# Side-chain substitutions in a minibinder against DhaS

The target is DhaS, the dihydroxyacetone kinase transcriptional activator from Bacillota.

Target sequence: MSLLTKKELAASLKKMMQKTPFDKITVKDLVKECGVNRQTFYYHFQDIYELLGWIYKTEALGAIADYKSYETWQQGFLKIFQYVGNNKEFCTNTIRSLGRDHLEEFLYSVTFNLLINVVEEVAVDKEVSQEDKNFIAGFYSYAFIGLLLDWLKKGAKENPEQVIDRLSKLIEGDMNRAISKYA

Starting binder sequence: MSERTSRLFGDFRRAFQAFLNAIYRSMMEPTPDANREYRRRRQGFLDGAGAYFRSAKALVEAAQ

Co-folded model of the target and the binder:
């Protein structure tokens, strides 16, 4: 009976979301799919939106465990694109639902953690406050999330490396403009 | 943080939010009006990102 875990509830919800809008999935539907009772669900989660949030938090932990060891920020971003692309139906269904903030929070968390490291590297040997570093990393995070969600909206068909290349060109264009100013 | 950079942050955050909302609307109800709004907000977001990246990088480099 109680052999199912949070992971089994999560897997069932992700499966149901391939064919059913998240906002139309009830706890009753989910527990029937899992073969458990409502008490088992409510022992773990207050509602189905908390389960959705737990999925993204758990998926985020799995995804970021590897990207902290990446040699470049582009490798880290590639892994984030790959997660979203491999879970396209789940993420798209989330976006179309009242639970979309969970996807946004997940993306912000993983991109900020990656980008704050980039900002720290650029700021090495410079006197930049943590507040300013956080603001800068936040700006880059918004840019990345916008590009990623635009890519997902278009069907996640474009090669993620090409999307990342466009981001790199924005950064490179900024450096070229600054150099031209002082040459 | 300079006043100009703070204003660019606010402008970019607003452009970002408008772009995300336009993405969401276009995915929920794909109408010609939603698609036009999406294209407009996408361009505004990309323009704002370019301006912000230039300002943010200069701020970090000038912090010495």
């Amino acid at each position: 009976m109680s052999l199912l875990t949070k992971k089994e509830l999560a897997a069932s919800l992700k499966k149901m979301m391939q064919k059913t809008p998240f906002d139309k999935i009830t706890v009753k539907d989910l527990v029937k799919e899992c073969g458990v009772n409502r008490q088992t669900f409510y022992y773990h989660f207050q509602d189905i939106y908390e389960l959705l949030g737990w999925i993204y938090k758990t998926e985020a932990l799995g995804a970021i465990a590897d990207y902290k060891s990446y040699e470049t920020w582009q490798q880290g971003f590639l892994k984030i694109f790959q997660y979203v692309g491999n879970n396209k139906e789940f993420c798209t269904n989330t976006i179309r639902s009242l639970g979309r903030d969970h996807l946004e929070e997940f993306l912000y968390s993983v991109t900020f953690n990656l980008l704050i490291n980039v900002v720290e590297e650029v700021a090495v040997d410079k006197e930049v406050s943590q507040e300013d570093k956080n603001f800068i990393a936040g700006f880059y995070s918004y840019a990345f999330i916008g590009l990623l969600l635009d890519w997902l909206k278009k069907g996640a068909k474009e090669n993620p490396e090409q999307v990342i290349d466009r981001l790199s060109k924005l950064i490179e264009g900024d450096m070229n403009r600054a150099i031209s100013k002082y040459a | 943080m300079s006043e100009r950079t703070s204003r660019l942050f606010g402008d970019f955050r607003r452009a970002f939010q408008a772009f995300l909302n336009a993405i969401y609307r276009s995915m929920m109800e794909p109408t010609p009006d939603a698609n036009r709004e999406y294209r407009r907000r996408r361009q505004g977001f990309l323009d704002g990102a370019g301006a912000y990246f230039r300002s943010a990088k200069a701020l970090v480099e000038a912090a010495q």

The site is a helical surface of DhaS. It includes the aromatic residues F135, F139 and Y142, the small residues A143 and G146, and charged groups such as E104, D150, K153, R177 and K181. The 64-residue binder lays two helices across it.

Every structure and outcome described here is computed, not measured. Each variant is compared with the reference, meaning the best design so far, and its substitutions are carried forward only if it becomes the new reference.

## F16Y

Binder F16, in the first helix, rests against target Y142, I145 and G146. F16Y adds a hydroxyl to its ring. In predicted binding, the variant is improved, and it becomes the reference.

The tyrosine touches the same residues and shows no new hydrogen bond to the target. Aromatic packing is preserved, but the contacts do not explain the gain.

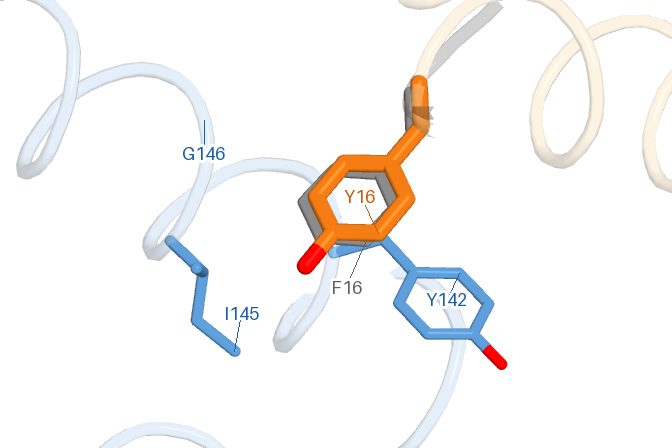
F16Y beside target Y142, I145 and G146, with the old side chain in gray, the new one in orange and target residues in blue. Here and below, any dashes link polar atoms that lie close in one sampled model; the discussion ignores those that don't recur across predictions.

## M1Q and Y52F

M1Q alters the binder's N-terminal residue, which lies against target F135. Y52F removes the hydroxyl from a second-helix ring that meets target F139. With both, the binder is expected to bind much as before, so the reference stands.

Q1 finds no lasting partner, while F52 keeps target F139 and also reaches I136. Binder Y38 and A49 gain packing against target D150 and F139, respectively. Either these changes matter little or they offset one another.

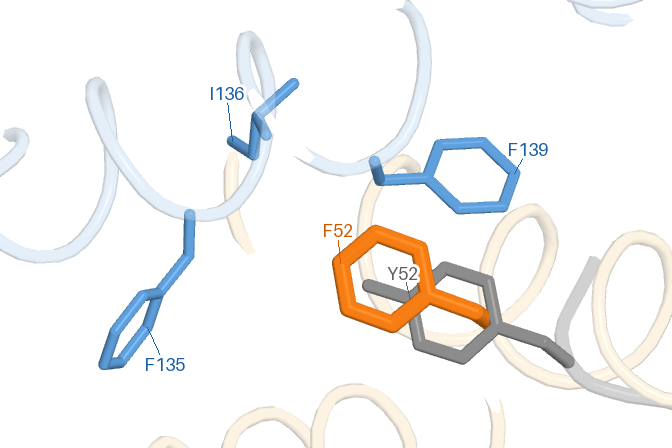
Y52F with target F135, I136 and F139.

## R13K and Y52F

Here Y52F, beside target F139, is paired with R13K in the first helix, where the arginine leans on target Y142. Interaction with the target is predicted to be essentially unaffected, and neither substitution is kept.

Both new side chains retain their predecessors' partners. A long, positively charged chain at position 13 and an aromatic ring at position 52 seem to serve in either form.

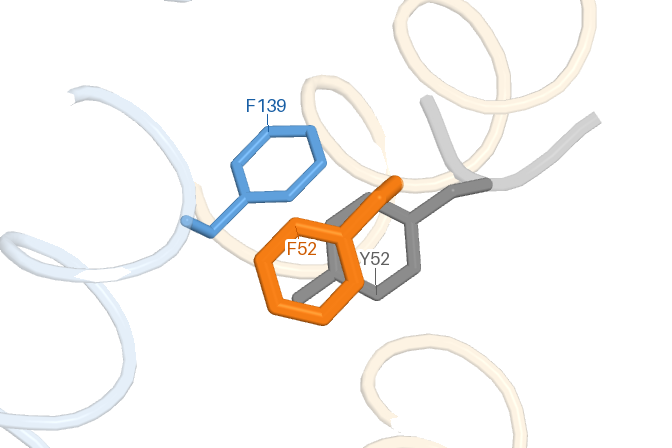
Y52F next to target F139.

## F45G

F45G removes a second-helix side chain that covers target A143, G146 and L147. Modelled binding is severely impaired, and the variant is set aside.

The binder can no longer be placed reliably on the target. Alanine and glycine leave room on a helix surface for a large ring, so removing that ring probably leaves a gap. Glycine may also destabilize the binder's own helix.

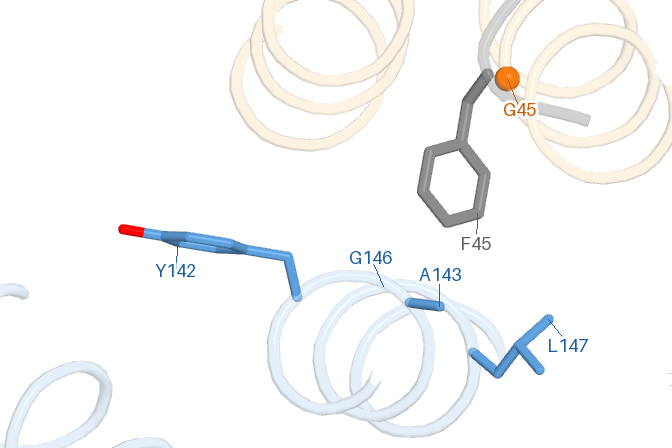
F45G with target Y142, A143, G146 and L147.

## Y16R and I23R

Y16R and I23R put arginines into the first helix, where Y16 contacts target Y142, I145 and G146, and I23 contacts target L149, D150 and K153. With this pair, the binder is expected to bind far less avidly, and the reference is retained.

No dependable binding arrangement emerges. Burying charged groups in place of largely nonpolar ones is a likely cost, although this variant cannot apportion it between the two positions.

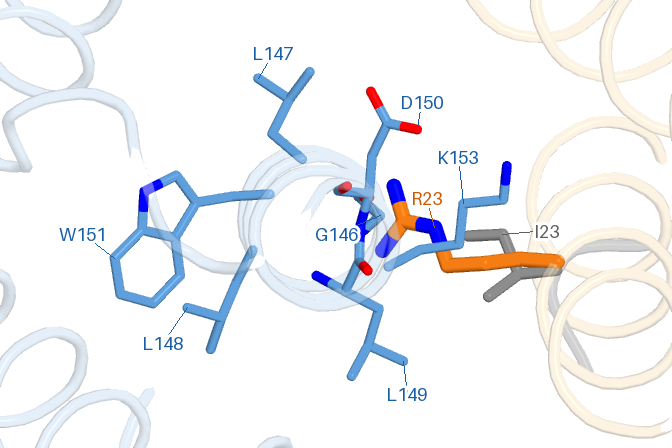
I23R, laid onto the reference's pose, among target residues including L149, D150 and K153.

## F19N

In the first helix, F19 lies over target G146 and D150. F19N exchanges its ring for a small polar amide. Under this variant, interaction is predicted to be strongly disfavoured, so phenylalanine stays.

The asparagine only grazes target G146 and no longer reaches D150. It is probably too short and too polar to cover the backbone that the glycine leaves exposed.

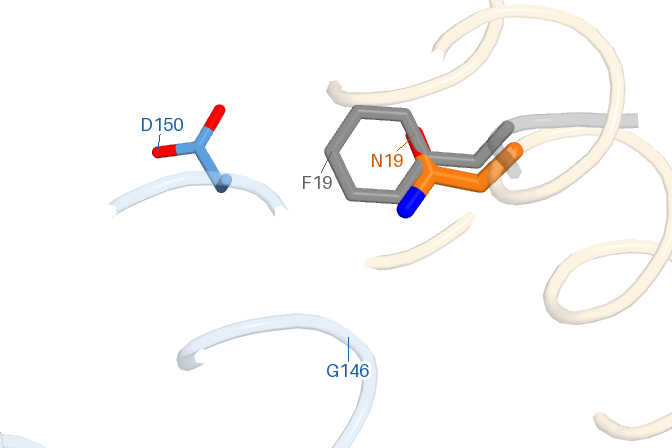
F19N beside target G146 and D150.

## F19Y

F19Y keeps the same ring over target G146 and D150 and adds a hydroxyl. Predicted binding is impaired, though less severely than with asparagine, and the reference is unchanged.

Y19 preserves both contacts and forms a hydrogen bond to target D150. That bond may fail to repay the cost of stripping water from the hydroxyl and the carboxylate. An added hydrogen bond need not be a net gain.

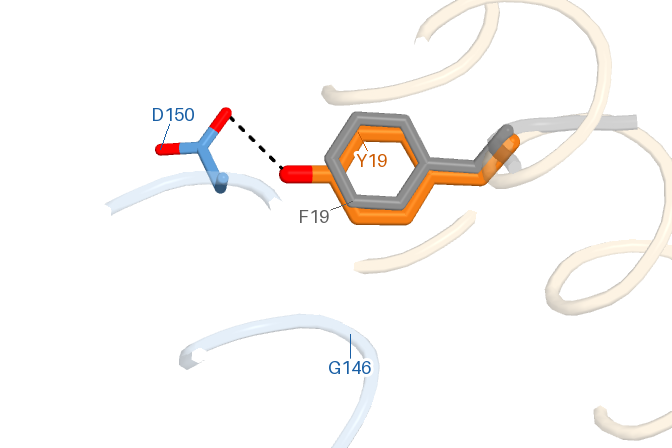
F19Y beside target G146 and D150.

## A49R

A49, in the second helix, makes only light contact with target F139. With A49R, the binder may well bind less avidly, according to the prediction, and alanine is retained.

The arginine brushes target F139, A143, L147 and L170, while binder F9 gains a contact with target G138. The arginine's neighbours on the target are all nonpolar, so its charge probably goes uncompensated.

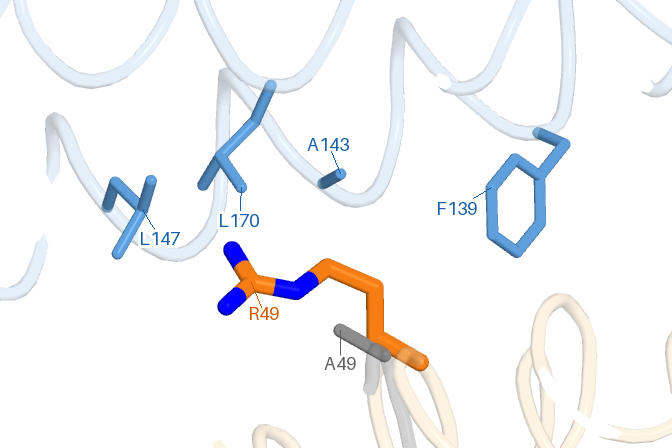
A49R among target F139, A143, L147 and L170.

## V60A

Near the end of the second helix, V60 sits against target R177 and K181. V60A trims it to a methyl group. Computed interaction is about the same, and the substitution is not adopted.

Alanine still meets target R177 but loses K181, which suggests that this particular contact contributes little.

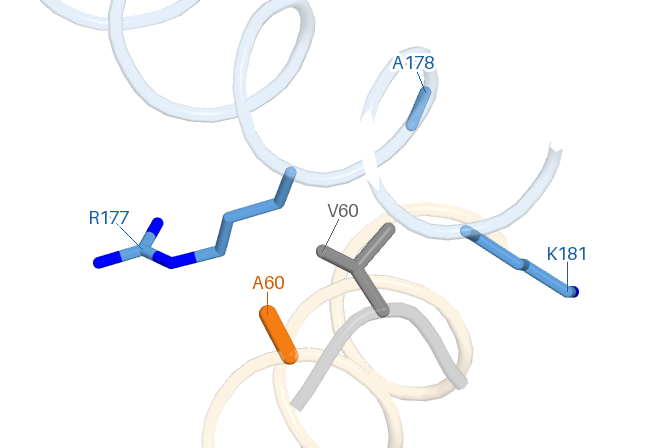
V60A with target R177, A178 and K181.

## L59D

L59D places an acidic group in the second helix, at a position where leucine has no persistent contact with the target. In modelled binding, the variant is improved. It becomes the reference, carrying F16Y with it.

D59 only just reaches target K181, and binder F53 loses its packing against target F139 and Y140. Attraction between the aspartate and the lysine is a plausible benefit, but no salt bridge appears, so the explanation is tentative.

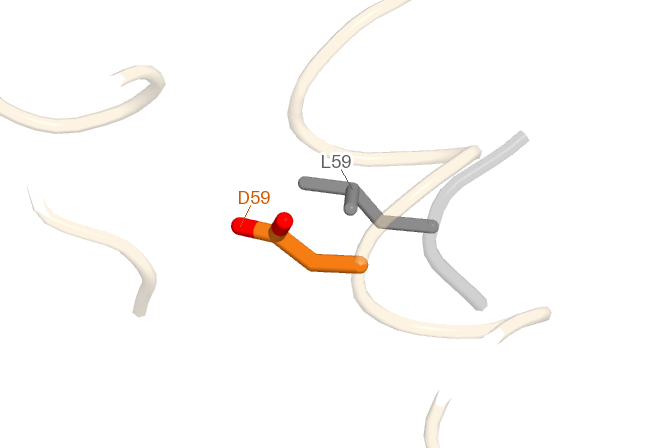
L59D, with no target residue near enough to be drawn.

## Q17R and F53L

Q17R changes a first-helix residue with no regular target partner. F53L changes a second-helix ring that now rests on target D174. With both, the binder is predicted to bind more avidly, and this variant becomes the reference.

R17 forms a salt bridge with target E104. L53 contacts target F139 as well as D174, and binder D59 settles against target K181. The new charge pair and a closer nonpolar fit could each help, but neither substitution is tested alone.

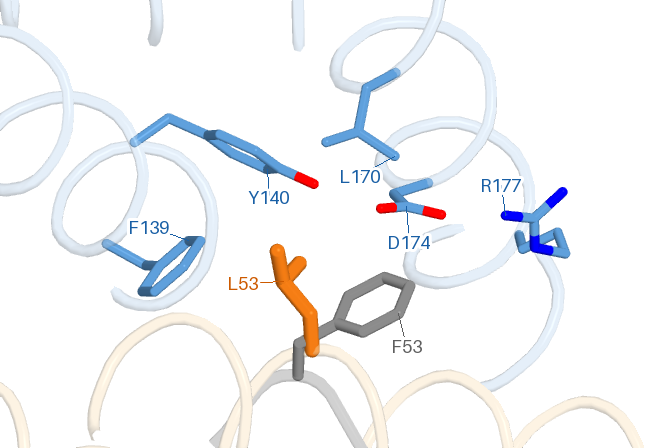
F53L with target F139, Y140, L170, D174 and R177.

## I23K

I23K replaces the branched first-helix side chain lodged against target L149, D150 and K153. Under this variant, interaction is expected to be strongly disfavoured, and isoleucine stays.

The prediction yields no trustworthy placement of the binder. Although target D150 offers an opposite charge, lysine probably sacrifices snug nonpolar packing and may be repelled by target K153. This reading also fits the earlier variant containing I23R.

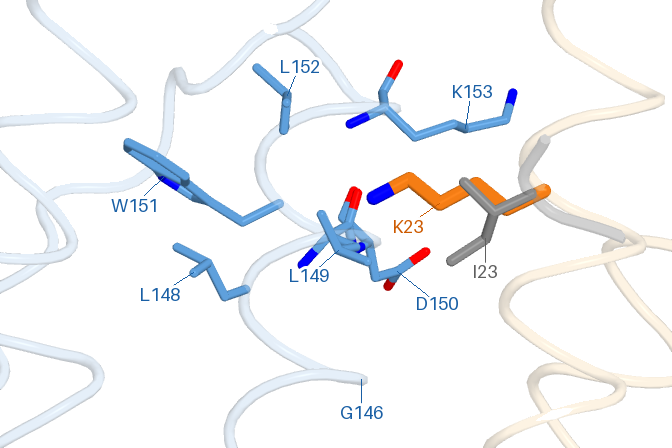
I23K, superimposed on the reference's pose, near target residues including L149, D150 and K153.

## F45K and A63W

F45K puts lysine in place of the ring over target A143, G146 and L147. A63W enlarges a residue at the tip of the second helix that skims target K181. Predicted binding is greatly impaired, and both are discarded.

The modelled complex is too uncertain for its contacts to be read. Given the F45G result, loss of the ring could be enough to account for the outcome, while the effect of the tryptophan remains unknown.

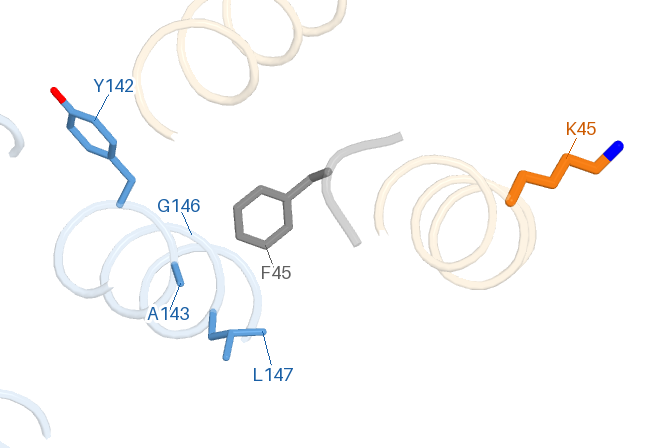
F45K, laid onto the reference's pose, with target Y142, A143, G146 and L147.

## L20H and V60Q

L20H affects a first-helix leucine touching target E104 and L149, and V60Q affects the valine against target R177 and K181. With these, the binder is expected to bind less avidly, so the reference stands.

Both positions keep their partners. Q60 adds a hydrogen bond to the backbone of target R177, and binder Y16 gains one to target E104. However, binder Y24 loses its hydrogen bond to target E104 and its contact with L149, while binder I23 parts from target D150. The more polar histidine may disturb this cluster, though a cost from V60Q cannot be excluded.

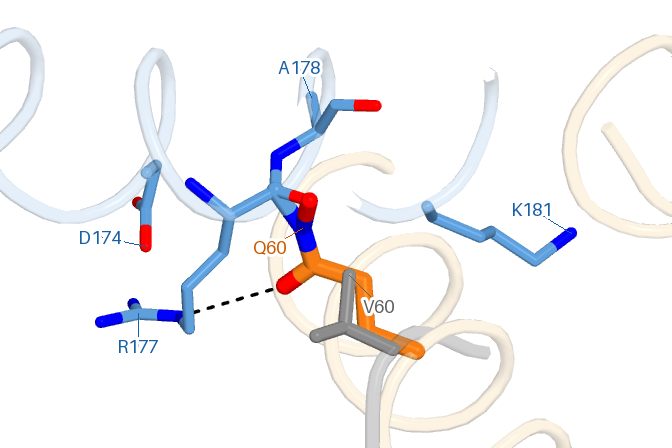
V60Q with target D174, R177, A178 and K181.

## M28V

M28, at the end of the first helix, lies alongside target R96. Under M28V, interaction is predicted to be largely unaffected, and methionine is kept.

The shorter valine reaches the same arginine, so the length of methionine appears unnecessary here.

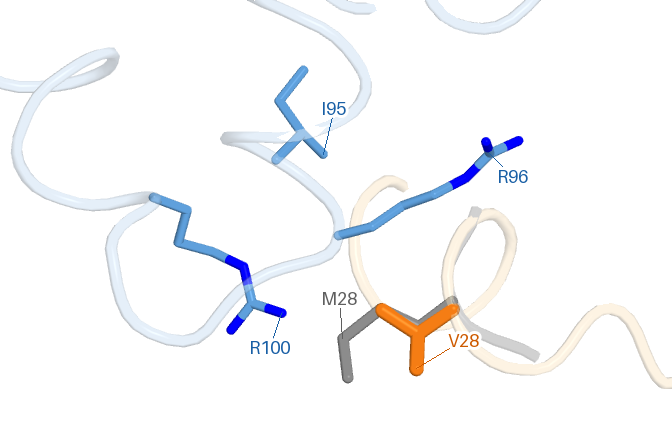
M28V near target I95, R96 and R100.

## T5L

T5L introduces a nonpolar side chain early in the first helix, where threonine makes no sustained target contact. Computed binding is essentially unchanged, and the reference remains.

The leucine makes a glancing contact with target Y182, probably too slight to matter.

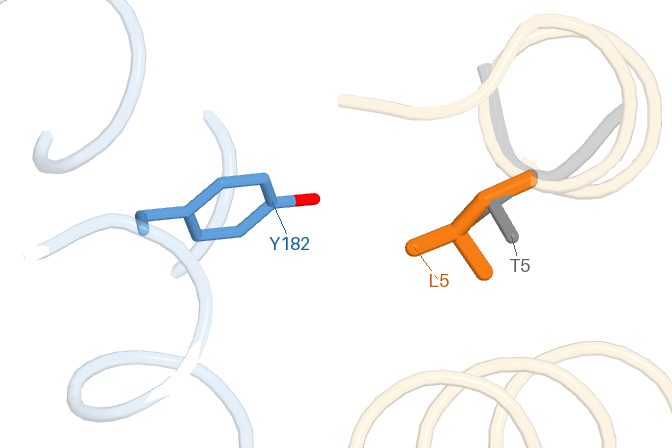
T5L beside target Y182.

## The design with F16Y, Q17R, F53L and L59D

The best design overall carries these four substitutions. Its predicted binding is far better than that of the starting design, and its interface is modelled with confidence.

Final binder sequence: MSERTSRLFGDFRRAYRAFLNAIYRSMMEPTPDANREYRRRRQGFLDGAGAYLRSAKADVEAAQ

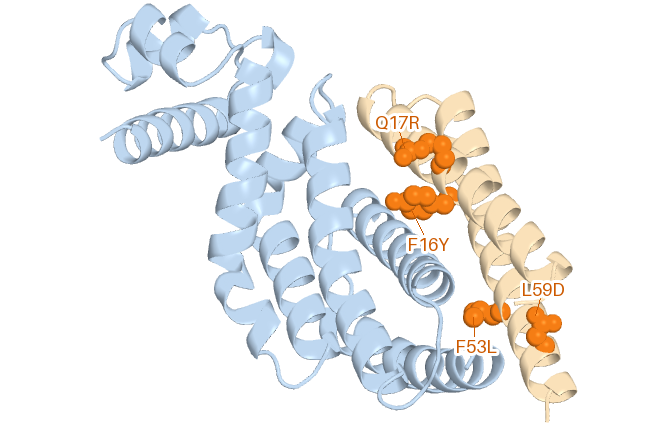
The whole final complex, with the target in pale blue, the binder in pale orange and the side chains from F16Y, Q17R, F53L and L59D as orange spheres.

## What DhaS asks of a binder

The predictions favour a nonpolar centre laid over the target from A143 to K153. The clearest preferences are for phenylalanine at binder positions 19 and 45, around target G146, and isoleucine at position 23. They also favour tyrosine at position 16 and, less certainly, leucine at position 20. Binder F9, F12, Y24, M27, Y38 and R42 extend the modelled interface, but no variant tests them.

Around this centre, the favoured designs match the target's charges, with binder D59 near target K181 and binder R17 against target E104. The evidence for R17 is shared with L53, which lies against target F139. Positions 1, 5, 13, 28 and 52 appear to tolerate the substitutions tried, and position 60 accepts alanine.

The predictions disfavour removing the central rings, placing positive charge at positions 23 and 49 and probably 45, and making position 19 more polar, even when that adds a hydrogen bond.